Mutating a minibinder against the enamine deaminase RidA

The target was the bacterial enamine deaminase RidA (YjgF/YER057c/UK114 family).

Target sequence: MTFRAVNPPGNNIPGISQAAIIESGKLLLLSGHVPFRADGSIAGPELEIQLEQVFSNLDETLKASGSSFRHVARLTIYVRDFQPGLLPTIRSVRDRFIDTAHPPASSLIGVATLFHPEVLVEIDAIATIPA

Starting binder sequence: SDEALKRRARRIALRVARREEGPGVDLRIEKVEIRRSEKGNEYVYVAVYVHRPNGDVLLRIWIRIDGDDYKVYVVEQRLN

Modelled complex:
């Protein structure tokens, strides 16, 4: 593993780690990804559709960098007008991409707006590139 | 009925996937599920596995049916 998940006893939250120690490989910093399709249009109107698109876009950037979601040590998820009722949807899509056995450190942050009124979610990441 | 809705969505999804992938590409439906969004909108979600020469792809096809019309939203995920 290029990073080690750290969770003090009693601090287990499904799909996240309390900390991630980078242990090997090159450091990879990913820009915030948004739900743009390849043609530049914004993916469908629903949060779940946009989450699928953003995670797919992250996966492409990871692969192009010689990495994968297994090596994502941190995610920051920005959700427009976040309400707790959105958590199951966010977790469901996220857990299809991350390594749930060794989850990244994570923040989930509600924001009033993102750079475009149709964009509901933006995600950045810190990953490693294995040797 | 739900089953009729799913059957129609399967046909739509295969047509859309064939149009996007072209003839001769192997397509397989992996899942058909009725989903209701947080806003209350009803979709039929169809996952289509695509065996491309250059790598496998999952097409996640969201279909909103409106009478005789429909709208389709496709998210592509490269698997390998």
């Amino acid at each position: 593993m290029t990073f080690r998940a750290v969770n003090p006893p009693g601090n287990n939250i499904p799909g996240i780690s309390q900390a991630a120690i980078i242990e090997s490989g090159k450091l990879l910093l990913l820009s915030g990804h948004v739900p743009f399709r390849a043609d530049g249009s914004i993916a469908g109107p629903e949060l779940e559709i946009q989450l699928e698109q953003v995670f797919s876009n992250l996966d492409e950037t990871l692969k192009a960098s010689g990495s994968s979601f297994r090596h994502v040590a941190r995610l920051t998820i920005y959700v427009r007008d976040f309400q707790p009722g959105l958590l199951p949807t966010i977790r469901s899509v996220r857990d299809r991409f991350i390594d749930t056995a060794h989850p990244p450190a994570s923040s989930l942050i509600g924001v009033a707006t993102l750079f475009h009124p149709e964009v509901l979610v933006e995600i950045d990441a810190i990953a490693t590139i294995p040797a | 009925s739900d089953e009729a809705l799913k059957r129609r969505a399967r046909r739509i999804a295969l047509r859309v996937a064939r149009r996007e992938e072209g003839p001769g590409v192997d397509l397989r439906i992996e899942k058909v599920e009725i989903r209701r969004s947080e806003k209350g909108n009803e979709y039929v979600y169809v996952a289509v596995y695509v065996h491309r020469p250059n790598g496998d792809v999952l097409l996640r096809i969201w279909i909103r049916i409106d009478g005789d019309d429909y709208k389709v939203y496709v998210v592509e995920q490269r698997l390998n």

All structures and binding outcomes below were predicted from modelled interfaces, and none was measured.

Variant 1. The binder carrying V75A and Q77E was predicted to underperform the parent sequence, here the starting design. Binder V75 had rested against target E52 and Q53, and binder Q77 against target F97. The variant could not be placed reliably on the target. Alanine covers less surface and glutamate adds charge near an acidic helix, so either mutation could have been responsible.

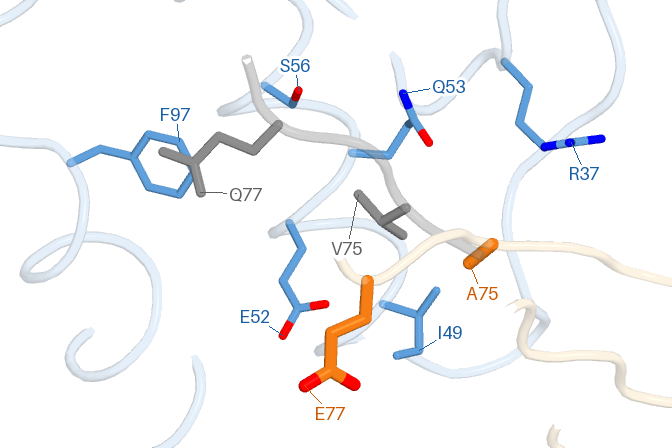
V75A and Q77E near target E52, Q53 and F97, with old side chains in gray, new ones in orange and target residues in blue. The close-ups each come from a single predicted structure, whose polar contacts are dashed; only those that persist from model to model count as bonds in the text.

Variant 2. For K39R with Q77R, the predicted outcome was a loss of affinity. Binder K39 had hydrogen-bonded to the backbone of target P45, while Q77 lay against target F97. No dependable pose emerged. An arginine at 77 might have been repelled by nearby target R96, but its effect was not separated from that of K39R.

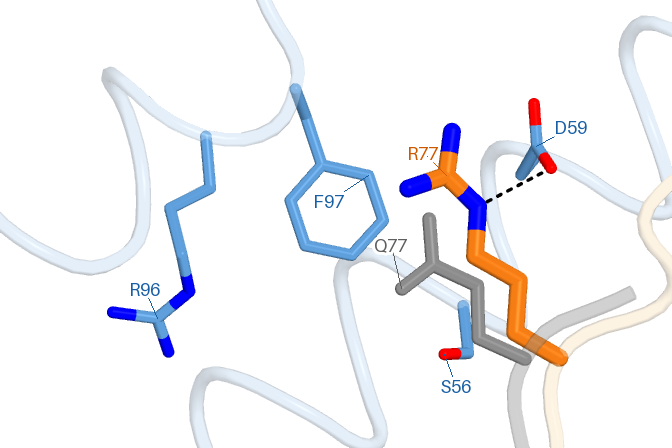
Q77R with target S56, D59, R96 and F97.

Variant 3. Once Y45R was made, the binder was expected to grip the target far more tightly than the parent sequence did. The tyrosine, on the second strand, had only grazed target E52 and R96. The arginine formed salt bridges with target E48 and E52, which apparently outweighed its proximity to the positive R96. Elsewhere, binder E20 gained a salt bridge with target R37 and V74 settled against that residue, although binder R60 stopped touching target E52. Y45R was carried forward.

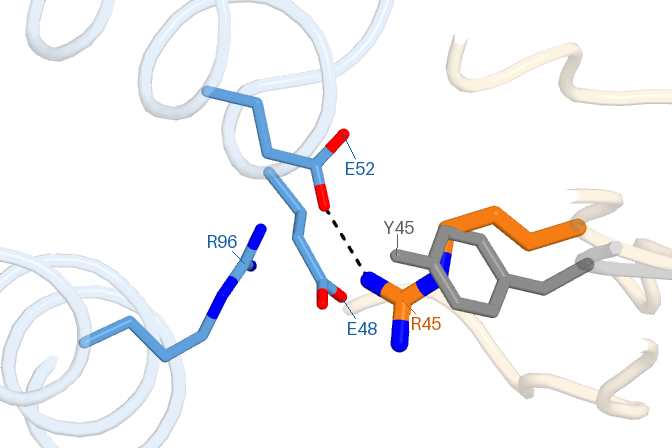
Y45R with target E48, E52 and R96.

Variant 4. The binder carrying E20D and R35K matched the parent sequence in predicted binding. Lysine preserved the salt bridge from binder position 35 to target E48. The shorter aspartate on the binder's helix no longer reached target R37, and binder V74 and E76 also lost contacts with it, suggesting that this cluster was not essential. Neither mutation was kept.

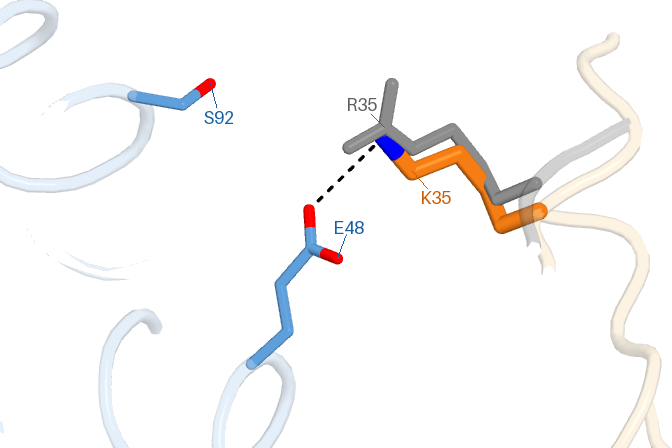
R35K with target E48 and S92.

Variant 5. R35Q with Y43F gave a large predicted loss of affinity. Binder R35 had paired with target E48, while Y43 had hydrogen-bonded to target E46 and lain against E46 and I49. The mutations removed a positive charge and a hydroxyl, both partners for target glutamates. The model found no convincing pose, and the two effects could not be separated.

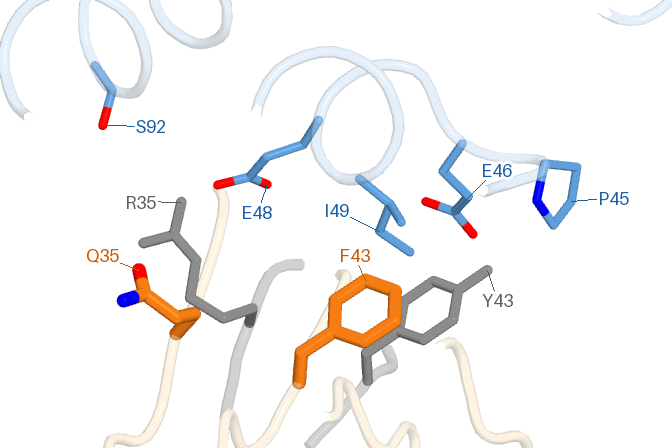
R35Q and Y43F near target E46, E48 and I49.

Variant 6. With R35K, S37W and E76L, the binder was expected to hold the target much more loosely, and its placement became uncertain. Binder S37 had hydrogen-bonded to target E46, and binder E76 had made a salt bridge with target R37 and a hydrogen bond to the backbone of target A38. Since R35K had been tolerated in variant 4, the bulky tryptophan and the nonpolar leucine were the likelier causes.

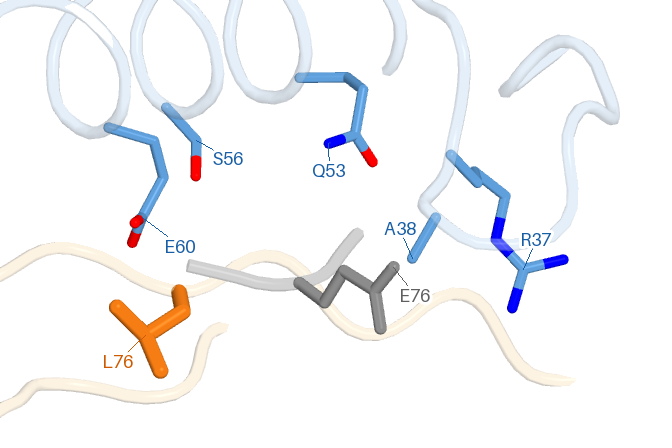
E76L near target R37, A38 and Q53.

Variant 7. The binder carrying V74I and E76H performed about as well as the parent sequence in the predictions. Binder I74 retained the backbone hydrogen bond to target R37 but no longer packed against it. H76 only brushed target R37, Q53 and S56, giving up the glutamate's salt bridge and hydrogen bonds. Position 76 therefore did not appear to need an acid. The parent sequence was retained.

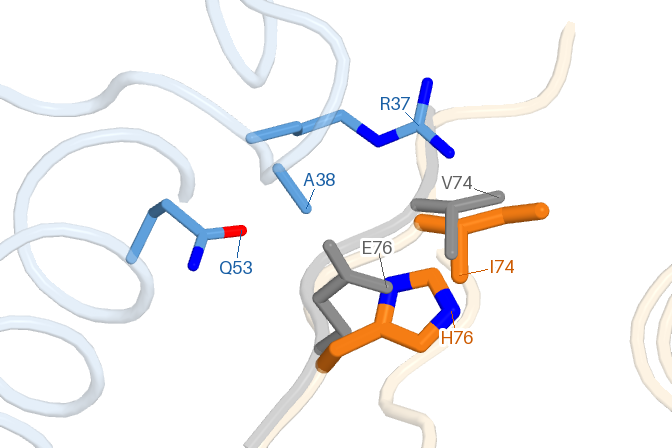
V74I and E76H with target R37, A38 and Q53.

Variant 8. For K39E, W62R and V74E, the predicted outcome was a steep drop in affinity. Binder W62, on the third strand, had covered target E48, I49 and E52 and hydrogen-bonded to E52. V74 had touched target R37, and K39 had sat loosely beside target P45 and E46. No reliable complex was obtained. Losing the broad indole ring was a plausible cause, though a new negative charge near target E46 could also have contributed.

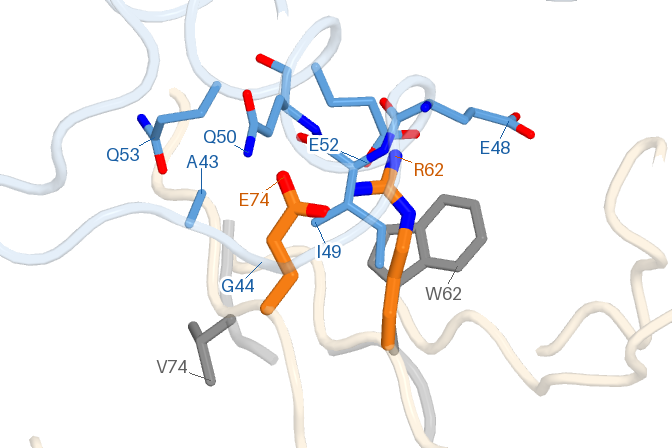
W62R and V74E laid onto the earlier design's pose, near target E48, I49, E52 and Q53.

Variant 9. Once R35L, Y43F and L79M were made, the predicted grip was far looser, with no trustworthy pose. As in variant 5, the binder lost both the charge that paired with target E48 and the hydroxyl suited to target E46. Binder L79 had bonded to target K63 through its backbone, which methionine could also supply, so suspicion fell mainly on the other two mutations.

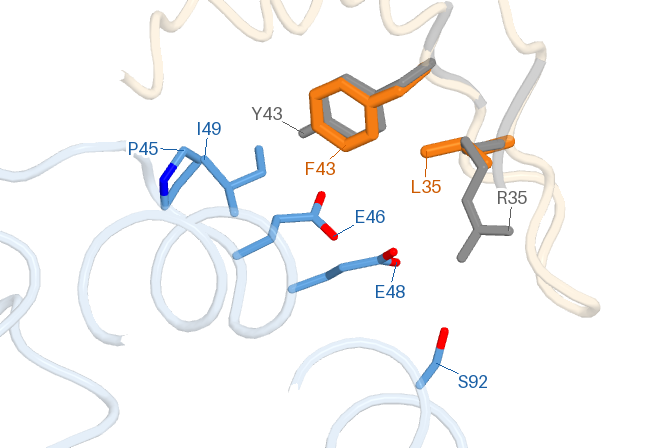
R35L and Y43F laid onto the earlier design's pose, near target E46, E48 and I49.

Variant 10. The binder carrying E38L alone was predicted to bind less well than the parent sequence. This loop glutamate had hydrogen-bonded to the backbone of target L47 and E48 and touched L47 and L86, despite lying near the like charges of E46 and E48. Leucine kept only the L86 contact, and binder V74 and E76 lost interactions with target R37. A hydrogen-bonding side chain seemed more useful here than a purely hydrophobic one.

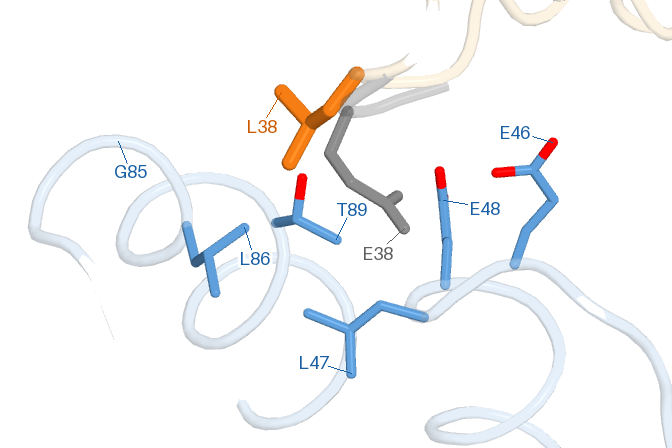
E38L with target E46, L47, E48, L86 and T89.

Variant 11. R35K, R45W and Q77V together produced a large computed loss of affinity. Binder R35 had paired with target E48, R45 with E48 and E52, and Q77 had lain against target S56 and F97. The variant had no well-defined pose. Removing the arginine that helped so much in variant 3 was the likeliest explanation, although Q77V may have added to the loss.

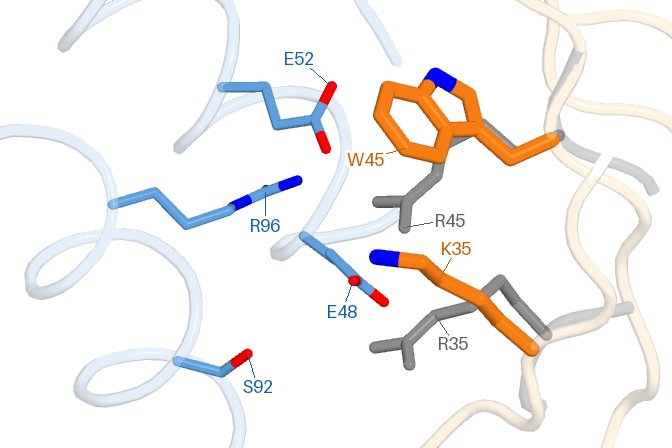
R35K and R45W with target E48, E52, S92 and R96.

Variant 12. With K31E, the binder was expected to hold the target about as tightly as before. Neither lysine nor glutamate at this first-strand position made a lasting target contact, which probably explained why the charge reversal was tolerated. Binder R78 gained a salt bridge with target E60 without a clear benefit. The mutation was not kept.

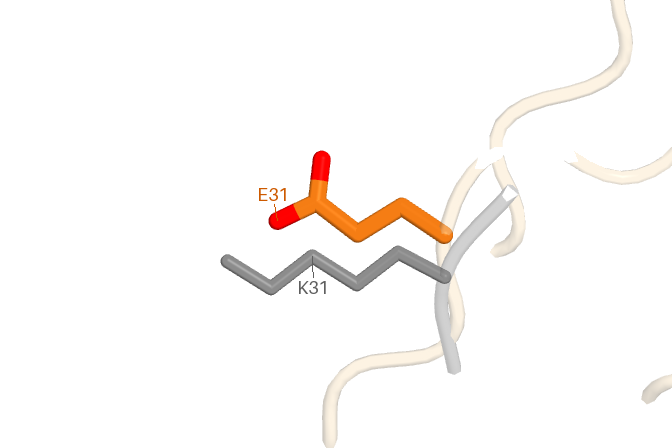
K31E, with no target residue close enough to be drawn.

Variant 13. The binder carrying E38D and R60W fell far below the parent sequence in predicted binding. Binder D38 gave up the hydrogen bonds to the backbone of target L47 and E48, but still touched L86 and gained a hydrogen bond to T89. W60 lay against target E52, whereas the arginine had sat near target R96. Binder V74 and E76 lost contacts with target R37. The large ring may have been a poor fit near the acidic E52, but neither mutation was tested alone.

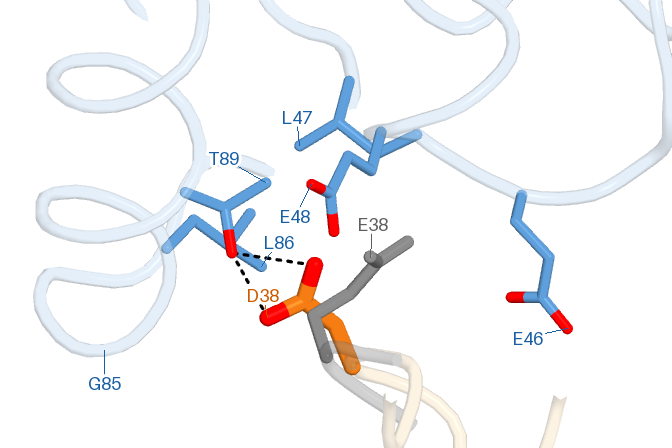
E38D with target E46, L47, E48, L86 and T89.

Variant 14. For A9G, Y49H and V72A, the predicted outcome was a gain of affinity. None of these binder positions, on the helix and the second and fourth strands, contacted the target steadily before or after. Binder R78 gained a salt bridge with target E60, and L79 lost its backbone hydrogen bond to target K63. That salt bridge had also appeared in variant 12 without a gain, so the contacts did not explain the result. All three mutations were carried forward.

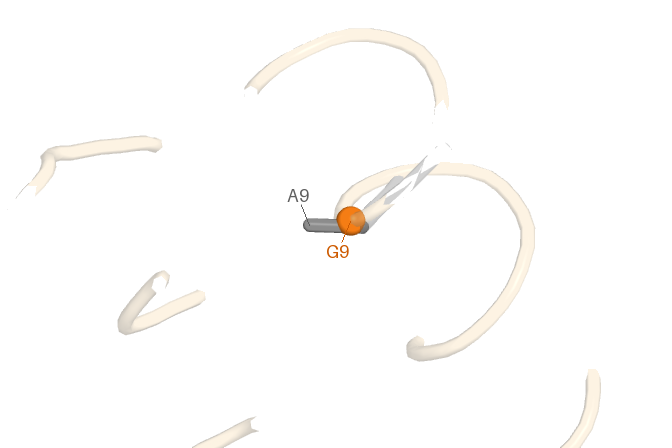
A9G, with no target residue near enough to be drawn.

Variant 15. Once S37L, K39Y and E76A were made, the binder was expected to grip far more loosely than the new parent sequence. Binder L37 touched target E46 but could not replace the serine's hydrogen bond, and Y39 lost the lysine's slight contact with E46. A76 made only a backbone hydrogen bond to target S56, leaving target R37 and A38. Because variant 7 had tolerated losing the glutamate's bonds, the changes around target E46 may have mattered more.

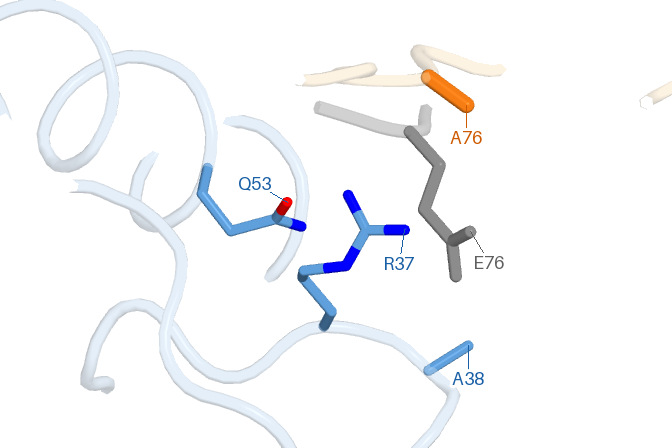
E76A with target R37, A38 and Q53.

Variant 16. The binder carrying E38D and E76R was predicted to outperform the parent sequence. Binder D38 touched target L86 and hydrogen-bonded to T89, and was no longer close to the negative charges of target E46 and E48. R76 traded the contacts with target R37, A38 and Q53 for a backbone hydrogen bond to S56. Binder K39 regained its bond to the backbone of target P45. Reduced repulsion from a largely acidic surface may have helped, though neither mutation could be credited alone. Both were carried forward, and the result pointed to R60W as the likelier liability in variant 13.

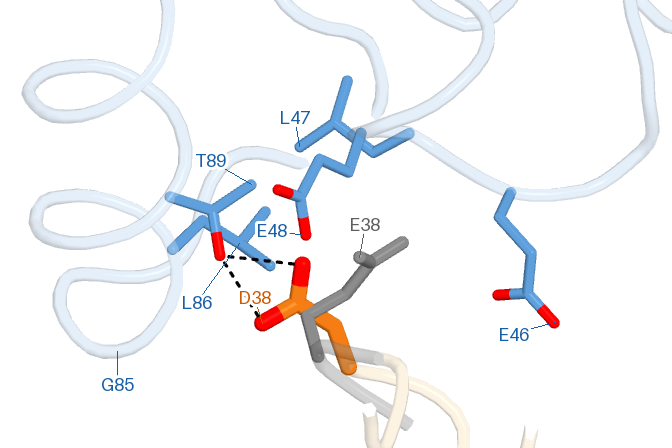
E38D near target E46, E48, L86 and T89.

Variant 17. R60N, R76L and L79I lowered the predicted affinity. Binder R60 had lain against target R96, whereas asparagine only skimmed target E52. L76 lost the backbone hydrogen bond to target S56, and position 79 stayed at the fringe of target K63. The salt bridges from binder R45 to target E48 and from binder E20 to target R37 also disappeared. Removing two arginines may have weakened attraction to this acidic face, and the parent sequence was retained.

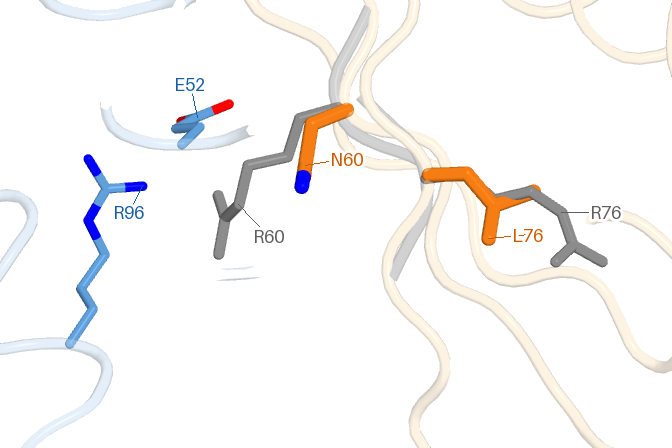
R60N and R76L with target E52 and R96.

Variant 18. With R35Y and R76F, the modelled grip was much looser. Binder Y35 made no stable contact, so its position's salt bridge to target E48 was gone, while F76 preserved the backbone hydrogen bond to target S56. Binder D38 also left target L86, and new contacts by binder Q77 and R78 did not compensate. The lost salt bridge was the most direct explanation, consistent with variants 5 and 9, though R76F could have contributed.

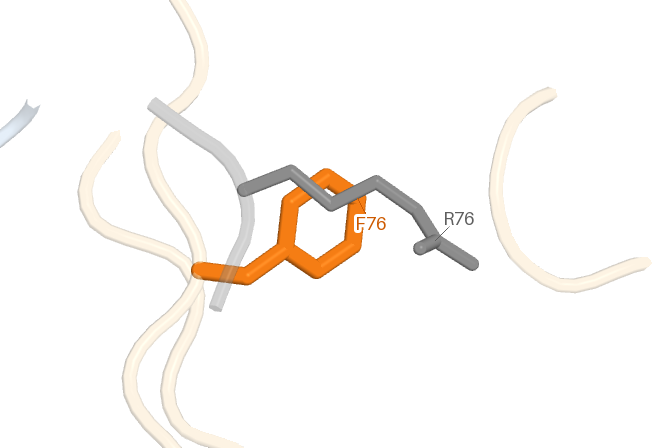
R76F, with no target residue close enough to be drawn.

Variant 19. The binder carrying Y43N alone was predicted to bind far worse than the parent sequence, and no credible pose remained. The tyrosine had both rested on target E46 and hydrogen-bonded to it. Asparagine is polar but much shorter, suggesting that this position needed the reach and surface of the ring as well as a hydrogen-bonding group.

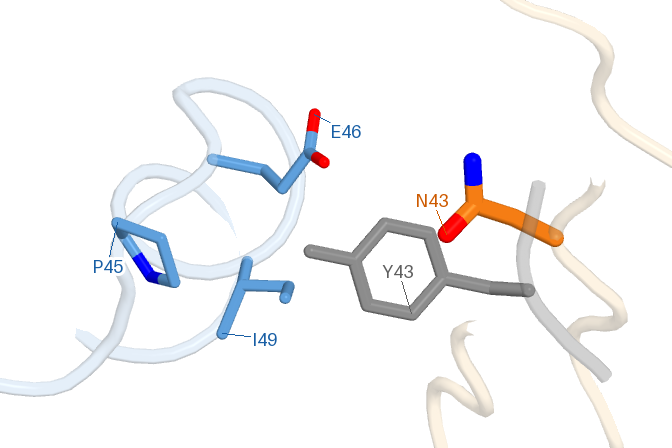
Y43N with target P45, E46 and I49.

The best design overall was variant 16, which carried A9G, E38D, Y45R, Y49H, V72A and E76R. It was predicted to bind far better than the starting design, with a confidently modelled interface.

Final binder sequence: SDEALKRRGRRIALRVARREEGPGVDLRIEKVEIRRSDKGNEYVRVAVHVHRPNGDVLLRIWIRIDGDDYKAYVVRQRLN

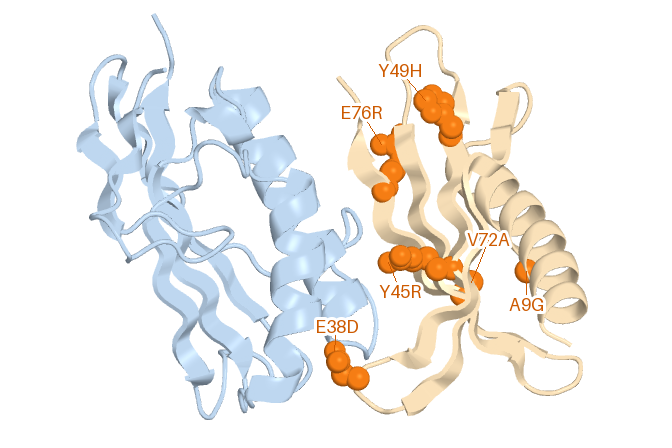
The whole final complex, with the target in pale blue, the binder in pale orange and side chains that differ from the start as orange spheres.

The predictions favored a binder sheet that met target E46, E48 and E52 with positive charges and hydrogen-bond donors. The clearest preferences, each isolated by a single mutation, were for arginine at binder position 45, bridging target E48 and E52, and tyrosine at 43, against target E46. Arginine or lysine at 35 suited target E48, and binder S37 and N41 supplied further hydrogen bonds to target E46. At binder position 38, an acid that could hydrogen-bond while touching target L86 was preferred to leucine.

Binder W62 and Y73 covered the region around target I49, while V75 lay on target E52 and Q53, Q77 on target F97, and R78 paired with target E60. Binder positions 74, 76 and 78 also made backbone hydrogen bonds. Position 76 accepted glutamate, histidine or arginine, and its salt bridge to target R37 appeared dispensable.

The predictions argued against shortening binder Y43 or placing leucine at 38. Less certainly, because these mutations came in combinations, they disfavored uncharged residues at 35, large hydrophobic residues at 37, nonpolar residues at 76, and replacing R45, R60, W62 or Q77.